A minibinder for a bacterial pentapeptide repeat protein, swap by swap

An arginine, long and positively charged, stands among the loops of our target, a bacterial pentapeptide repeat protein. The site it belongs to also offers a lysine, several glutamates and a group of aromatic and aliphatic side chains. Facing it is a helical minibinder of 63 residues.

Target sequence: MSNIDELLQLTLASKCQDGVNFSEYDLKGISLNGITFIFGVLNEVILEKSELIDLNFTQASLVDANFYKARIKNVDFGNANLNNANFEEATLVDCVFKNASLENANFTMANLKGCMFRGSNLNHSNFSAGKLENCDFSFARMMYSYCRSAEINTCKLNGTNARGSDFGFVKFRDSDLKSAVFKYTDFNSTTFRDSNLSFANFIGAEMKDAVCKDNQMEEANLEGADLTYANFEKSNMRNAFFLEANLHGTNFNQTNLKNAYFVDANISKAVMKDAVLENTILE

Starting binder: MISNKEIYEFWKYLKSQGVSKESIKKILDTINPGPGYVDKDPERKEYRKRMNKLFEEFLKSKQ

Modelled complex:
Amino acid sequence: MSNIDELLQLTLASKCQDGVNFSEYDLKGISLNGITFIFGVLNEVILEKSELIDLNFTQASLVDANFYKARIKNVDFGNANLNNANFEEATLVDCVFKNASLENANFTMANLKGCMFRGSNLNHSNFSAGKLENCDFSFARMMYSYCRSAEINTCKLNGTNARGSDFGFVKFRDSDLKSAVFKYTDFNSTTFRDSNLSFANFIGAEMKDAVCKDNQMEEANLEGADLTYANFEKSNMRNAFFLEANLHGTNFNQTNLKNAYFVDANISKAVMKDAVLENTILE
Amino acid sequence: MISNKEIYEFWKYLKSQGVSKESIKKILDTINPGPGYVDKDPERKEYRKRMNKLFEEFLKSKQ
């Protein structure tokens, strides 16, 4: 039996807790199922190691809420304020964060499956060492975020703005990054597999030793990017833009570079065996 | 959405007008901020407005 007040448990047996103030309540280890907290005020609530199923937190205030190691399934956080919330080592399945505010939220080592972040503010958030599967970040703001060493599988980052973020040592698989903004983002030693990077903006990105074999990268903008020893073998990079990029030792073997722009790029020691070089622009 | 061809042609135009390499880099970075980007600094917002207008006038002049 948890240390939760019996009266509090009877109160929470009501399935409607809309607008109720639970700020700073210690609910560690609680199990909640099928309760609504629409417009709830739960700032600094402690939900560590809780089990949260089928809850509605839409438009709730959850600033500084603690979900450390919580198990969260089918919970709607749409339009909620979750700034500085702690989801470290949490497991989230089929949760909705549409248009939520998650600035500075901590998802370090979290396991996320089927979570929807469309239109959310994830600026300065941390997903480092996390596992993300079937998550939708389309059109989210993720500027200055941390994703180092995360595994990102079957995720949508279409139209996501990740300017200035750290994606070093990330493993992307089966993911849609079309038209995403990665200006000044760190992708050093990152792997992209079976992913679509077409029309993505990599201006000034750090991509040393990145592995991007067999990917779609049509119309990618790599102006000023550092691609030293990156591997694009067999990728589609037609119309790609490499103005002032550092391509030292870059592997373009069997890469489609039709109509690519190499103006002022450093191509020293780049390899292009069997690459398609029709209509490349050097000046 | 600005195509890479449009960016290249604008770069080429700016170079032909004697714009320095460093200034061209700043201009190209300014006109292609990506979806959802919002300037916080009023001076940067005004600079972007002027550079976007310059780019739009360039594109019109090519028609």
């Amino acid at each position: 039996m948890s240390n939760i007040d019996e009266l509090l448990q009877l109160t929470l047996a009501s399935k409607c807790q809309d607008g109720v103030n639970f700020s700073e309540y210690d609910l560690k280890g609680i199990s909640l199922n099928g309760i609504t907290f629409i417009f709830g005020v739960l700032n600094e609530v402690i939900l560590e190691k809780s089990e949260l199923i089928d809850l509605n937190f839409t438009q709730a205030s959850l600033v500084d809420a603690n979900f450390y190691k919580a198990r969260i399934k089918n919970v709607d956080f749409g339009n909620a304020n979750l700034n500085n919330a702690n989801f470290e080592e949490a497991t989230l399945v089929d949760c909705v964060f549409k248009n939520a505010s998650l600035e500075n939220a901590n998802f370090t080592m979290a396991n996320l499956k089927g979570c929807m972040f469309r239109g959310s503010n994830l600026n300065h958030s941390n997903f480092s060492a996390g596992k993300l599967e079937n998550c939708d970040f389309s059109f989210a703001r993720m500027m200055y975020s941390y994703c180092r060493s995360a595994e990102i599988n079957t995720c949508k980052l279409n139209g996501t703005n990740a300017r200035g973020s750290d994606f070093g040592f990330v493993k992307f698989r089966d993911s849609d990054l079309k038209s995403a903004v990665f200006k000044y983002t760190d992708f050093n030693s990152t792997t992209f597999r079976d992913s679509n990077l077409s029309f993505a903006n990599f201006i000034g990105a750090e991509m040393k030793d990145a592995v991007c074999k067999d990917n779609q990268m049509e119309e990618a903008n790599l102006e000023g990017a550092d691609l030293t020893y990156a591997n694009f073998e067999k990728s589609n990079m037609r119309n790609a833009f490499f103005l002032e990029a550092n391509l030292h030792g870059t592997n373009f073997n069997q890469t489609n570079l039709k109509n690519a722009y190499f103006v002022d790029a450093n191509i020293s020691k780049a390899v292009m065996k069997d690459a398609v070089l029709e209509n490349t622009i050097l000046e | 959405m600005i195509s890479n061809k449009e960016i290249y042609e604008f770069w080429k135009y700016l170079k032909s007008q004697g714009v320095s390499k460093e200034s061209i880099k700043k201009i190209l970075d300014t006109i292609n901020p990506g979806p959802g980007y919002v300037d916080k600094d009023p001076e940067r917002k005004e600079y972007r407005k002027r550079m976007n207008k310059l780019f739009e006038e360039f594109l019109k002049s090519k028609q």

All structures and changes in binding described here are computed predictions, not laboratory measurements. Each step makes one swap in the parent sequence, meaning the best design so far.

We begin with Y37D, after which the binder is predicted to grip the target more tightly than the starting design does. In the binder's loop, Y37 rests against the target's R163, whereas D37 hydrogen-bonds to target N161. A small acidic group plausibly suits this polar, positive neighborhood better than a ring. The swap is carried forward.

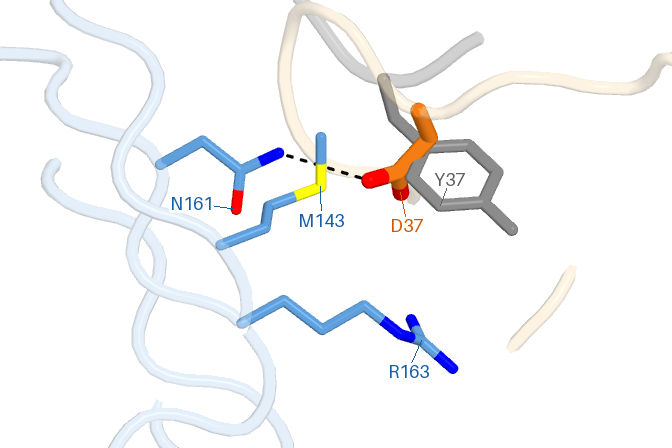
Y37D near target M143, N161 and R163, with the old side chain in gray, the new one in orange and target residues in blue. Each close-up shows one of several predicted models, with close polar atoms joined by dashes; a bond that most other predictions lack is treated as absent in the text.

The model says N4K greatly weakens the interface. N4, in the binder's first helix, hydrogen-bonds to the backbone of target E219, A220 and N239 and lies against F241 and Y261. The lysine variant cannot be placed reliably, so we can only infer that a long, charged side chain fits poorly where the compact amide sat. N4 stays.

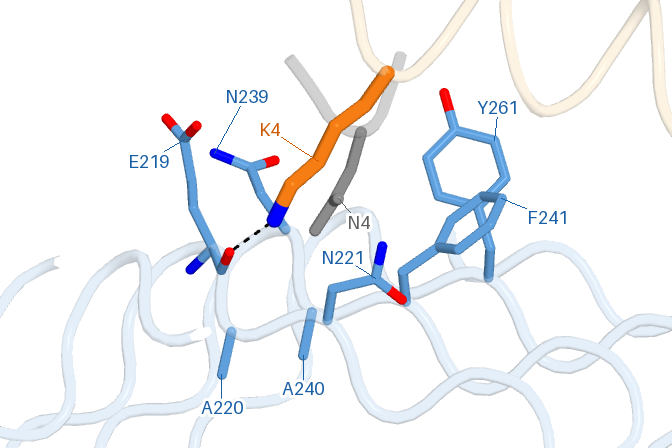
N4K with target residues including E219, A220, N239 and F241.

The Y8R variant seems, by prediction, to bind far less strongly than the parent sequence. Also in the first helix, Y8 nestles against target Y261, V263 and I281 and hydrogen-bonds to the backbone of E283. No dependable arrangement emerges for the arginine variant, but a charge is probably a poor substitute for a ring on this hydrophobic surface. We keep Y8.

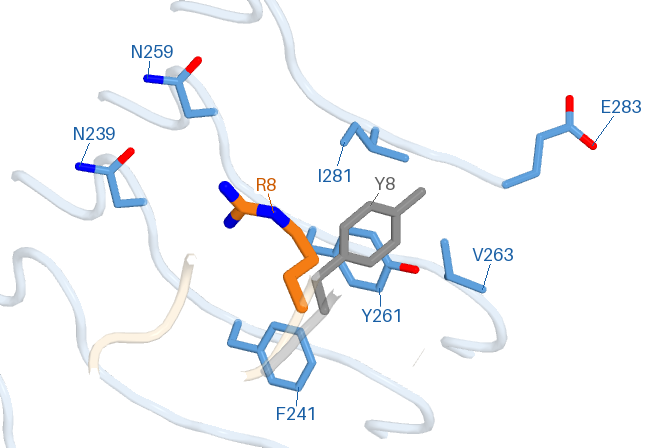
Y8R with target residues including Y261, V263, I281 and E283.

Once N4S is made, the binder is expected to hold the target more loosely. Serine retains hydrogen bonds to target E219 and the N239 backbone, and still touches F241 and Y261, but the bonds to the backbone of E219 and A220 disappear. It appears too short to do the whole job of asparagine, and the swap is dropped.

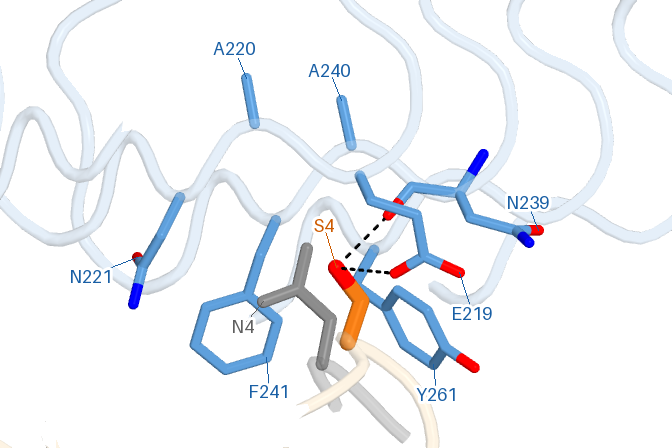
N4S beside target E219, A220, N239, F241 and Y261.

According to the model, P33D strengthens the interface. The binder's loop proline only grazes target K183, while aspartate forms salt bridges with R163 and K183. The likely benefit is a negative charge placed beside positive ones, which seems to outweigh a lost contact between binder M1 and target F199. D33 joins D37 in the parent sequence.

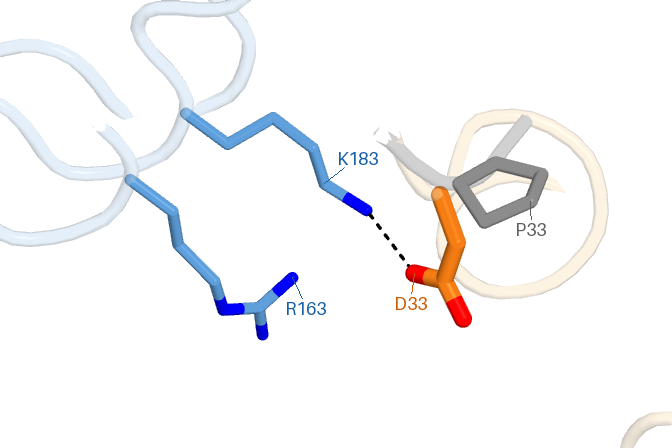
P33D beside target R163 and K183.

The W11Y variant is predicted to bind about as strongly as the parent sequence. Either ring at this first-helix position covers target L243 and V263. Elsewhere, gains and losses may cancel: binder D29 picks up a salt bridge to target R163, for example, while binder D37 loses its links to target N161 and R163. With no clear gain, W11 remains.

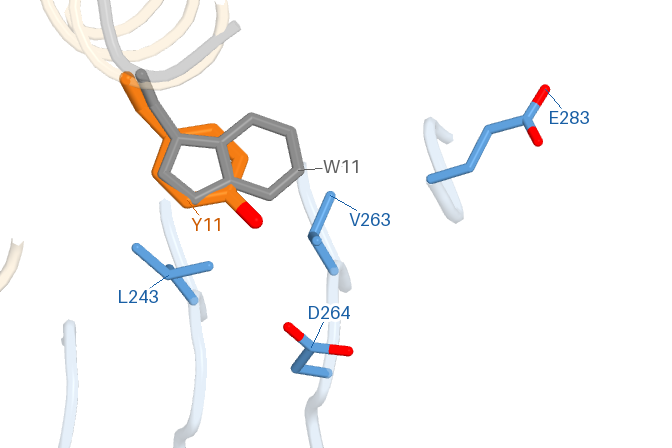
W11Y with target L243, V263, D264 and E283.

With M51R in place, the computed grip on the target tightens. Neither side chain at this third-helix position keeps up any contact with the target, so direct contacts do not explain the gain. Other parts of the binder shift: D29 trades its salt bridge with target K183 for one with R163, the I31 backbone bonds to target K183, and P35 meets target F139, while binder K21 and N32 give up contacts. The effect may be indirect. R51 enters the parent sequence.

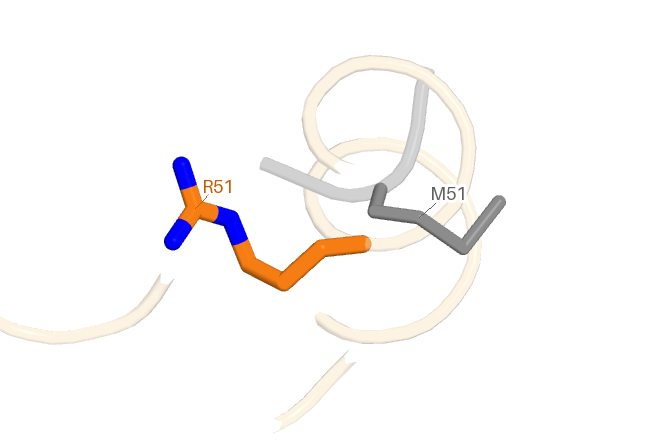
M51R, with no target residue near enough to draw.

In the model, K21H leaves the interface about as strong as before. K21, in the binder's second helix, forms a salt bridge with target E244; histidine leans on the same glutamate and hydrogen-bonds to it. One polar interaction apparently stands in for the other. The parent sequence keeps K21.

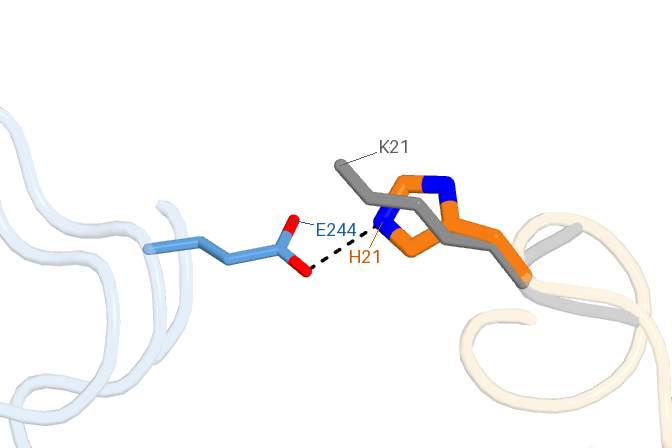
K21H beside target E244.

The next step, L28Y, gives a variant predicted to bind far less strongly. Both leucine and tyrosine at this second-helix position sit against target E223. Farther away, binder D37 loses its salt bridge to target R163, and binder N32 gains a backbone hydrogen bond to target N201. The larger ring may nudge the binder out of position, though the contacts hardly account for so large a drop. L28 stays.

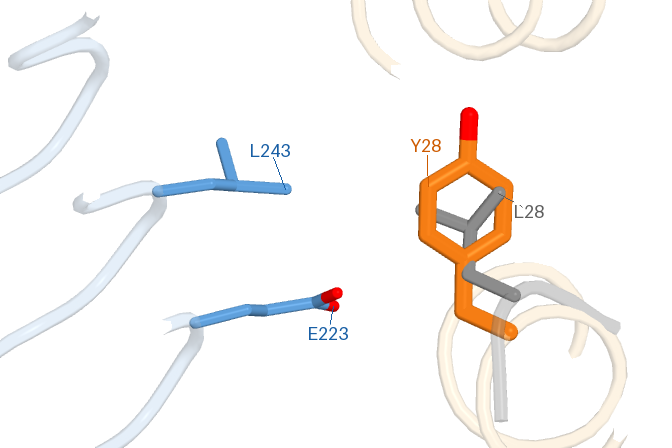
L28Y with target E223 and L243.

After D33V, the binder is expected to grip more loosely than the parent sequence. The loop aspartate has a salt bridge with target K183, whereas valine merely brushes V181 and K183. Binder D29 takes up a salt bridge with that lysine, apparently without making up the difference, and binder L28 loses touch with target E223. We retain D33.

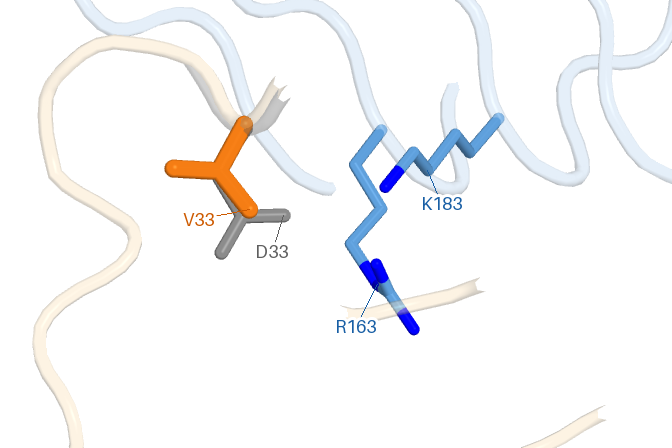
D33V beside target R163 and K183.

The model has D29F weakening the interface severely. From the second helix, D29 forms a salt bridge with target R163 and a hydrogen bond with Y184. Phenylalanine lies against target R163, K183 and Y184 and preserves the backbone hydrogen bond to K183, but its side chain can make neither of those polar links. Added surface contact seems a poor trade for matched charge, and the swap is discarded.

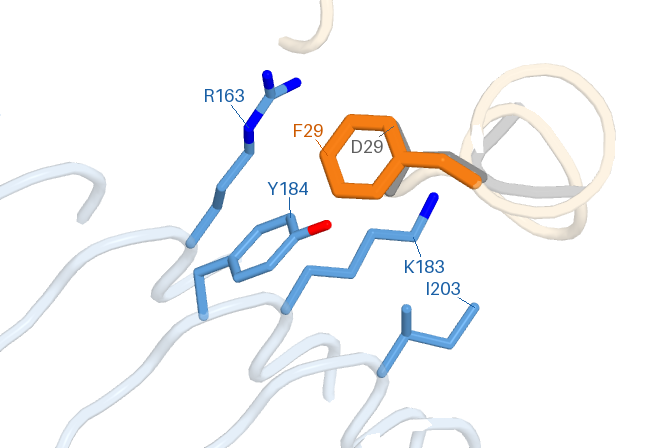
D29F with target R163, K183, Y184 and I203.

The D33Y variant appears in the calculation to bind much less strongly than the parent sequence. Like valine, tyrosine only skims target V181 and K183 and forfeits the salt bridge; this time binder D37 also loses its pairing with target R163. Proline, valine and tyrosine all trail aspartate, which suggests that charge matters here, while bulk may add a further penalty. D33 stays.

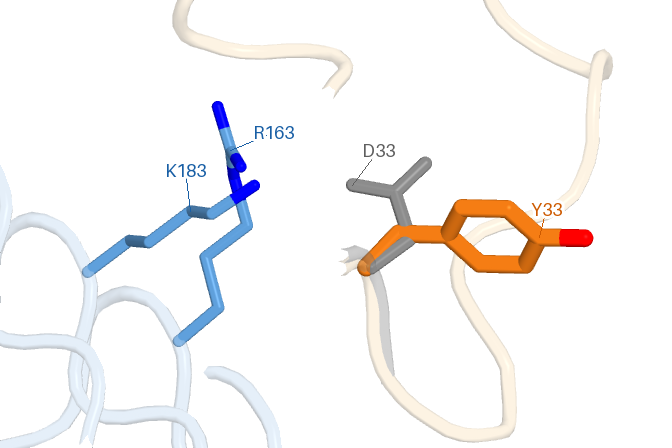
D33Y beside target R163 and K183.

Once S23A is made, the predicted grip is about as tight as before. Neither serine nor alanine at this second-helix position has a lasting contact with the target, and no other contacts change, which fits a neutral result. The swap is not adopted.

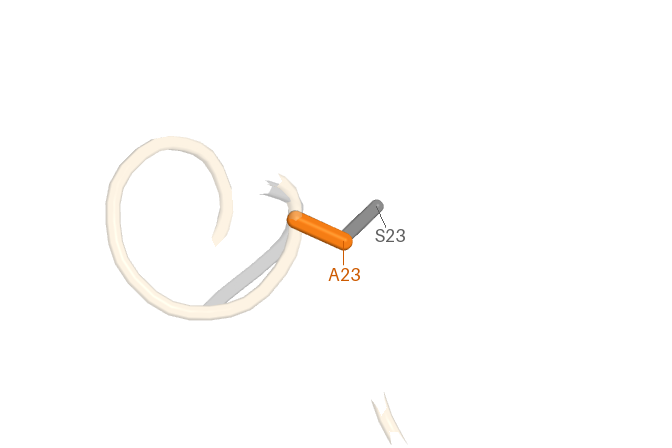
S23A, with no target residue close enough to show.

The model says G36Q weakens the interface. The loop glycine lightly touches target R141 and M143, and glutamine makes similarly faint contact with R141 and N161. The larger change is next door, where binder D37 leaves target N161 and R163 for N123 and R141. Glycine may permit a loop shape that aims D37 at more useful partners, so G36 is retained.

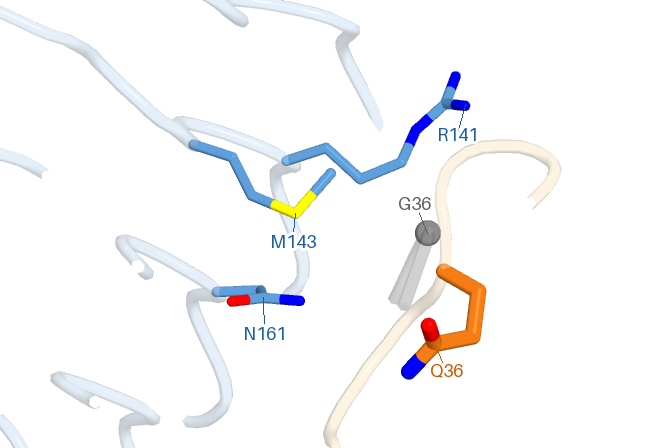
G36Q with target R141, M143 and N161.

The P35D variant is computed to bind far less strongly than the parent sequence. P35 fits against target F139, R141 and N161, with a backbone hydrogen bond to N161. Aspartate holds no steady contact, and the salt bridges from binder K21 to target E244 and from binder D37 to target R163 vanish too. Proline probably supplies both a snug surface and a rigid loop, which an acid cannot replace even near an arginine. P35 stays.

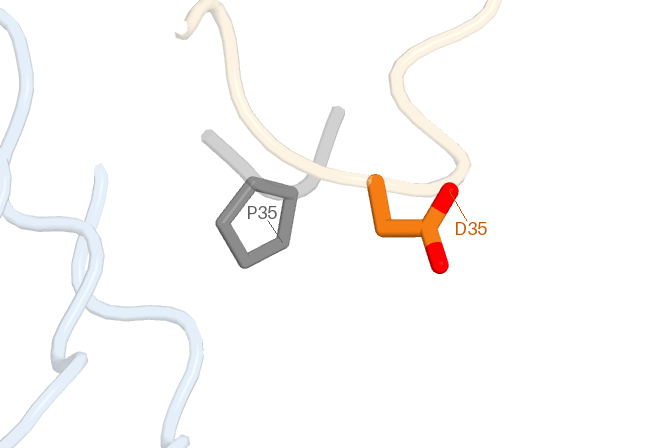
P35D, with the old binder laid onto the new pose and no target residue near enough to draw.

The best design overall carries Y37D, P33D and M51R. It is predicted to bind far better than the starting design, and its interface is modelled with confidence.

Final binder: MISNKEIYEFWKYLKSQGVSKESIKKILDTINDGPGDVDKDPERKEYRKRRNKLFEEFLKSKQ

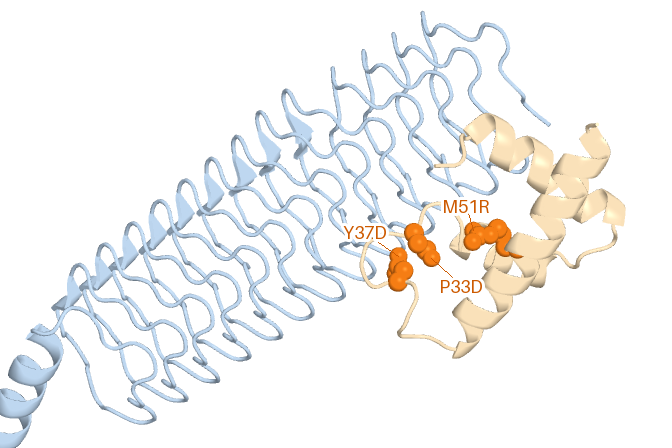
The whole final complex, with the target in pale blue, the binder in pale orange and the side chains from P33D, Y37D and M51R as orange spheres.

For this target, the predictions favor a first helix anchored by asparagine at position 4, whose amide reaches the target backbone, and by tyrosine at 8, against target Y261, V263 and I281. Binder position 11 accepts tryptophan or tyrosine over target L243 and V263. In the second helix, lysine or histidine at 21 serves target E244, and leucine is preferred to tyrosine at 28.

Around target N161, R163, K183 and Y184, the predictions favor aspartates at binder positions 29, 33 and 37, with P35 and G36 preserved in the loop. Arginine at binder position 51 also helps, for reasons that remain unclear. They argue against lysine or serine at 4, arginine at 8, rings at 28, 29, 33 or 37, and an acid at 35. Negative charge is expected to pay where it can reach a partner without disturbing the loop that presents it.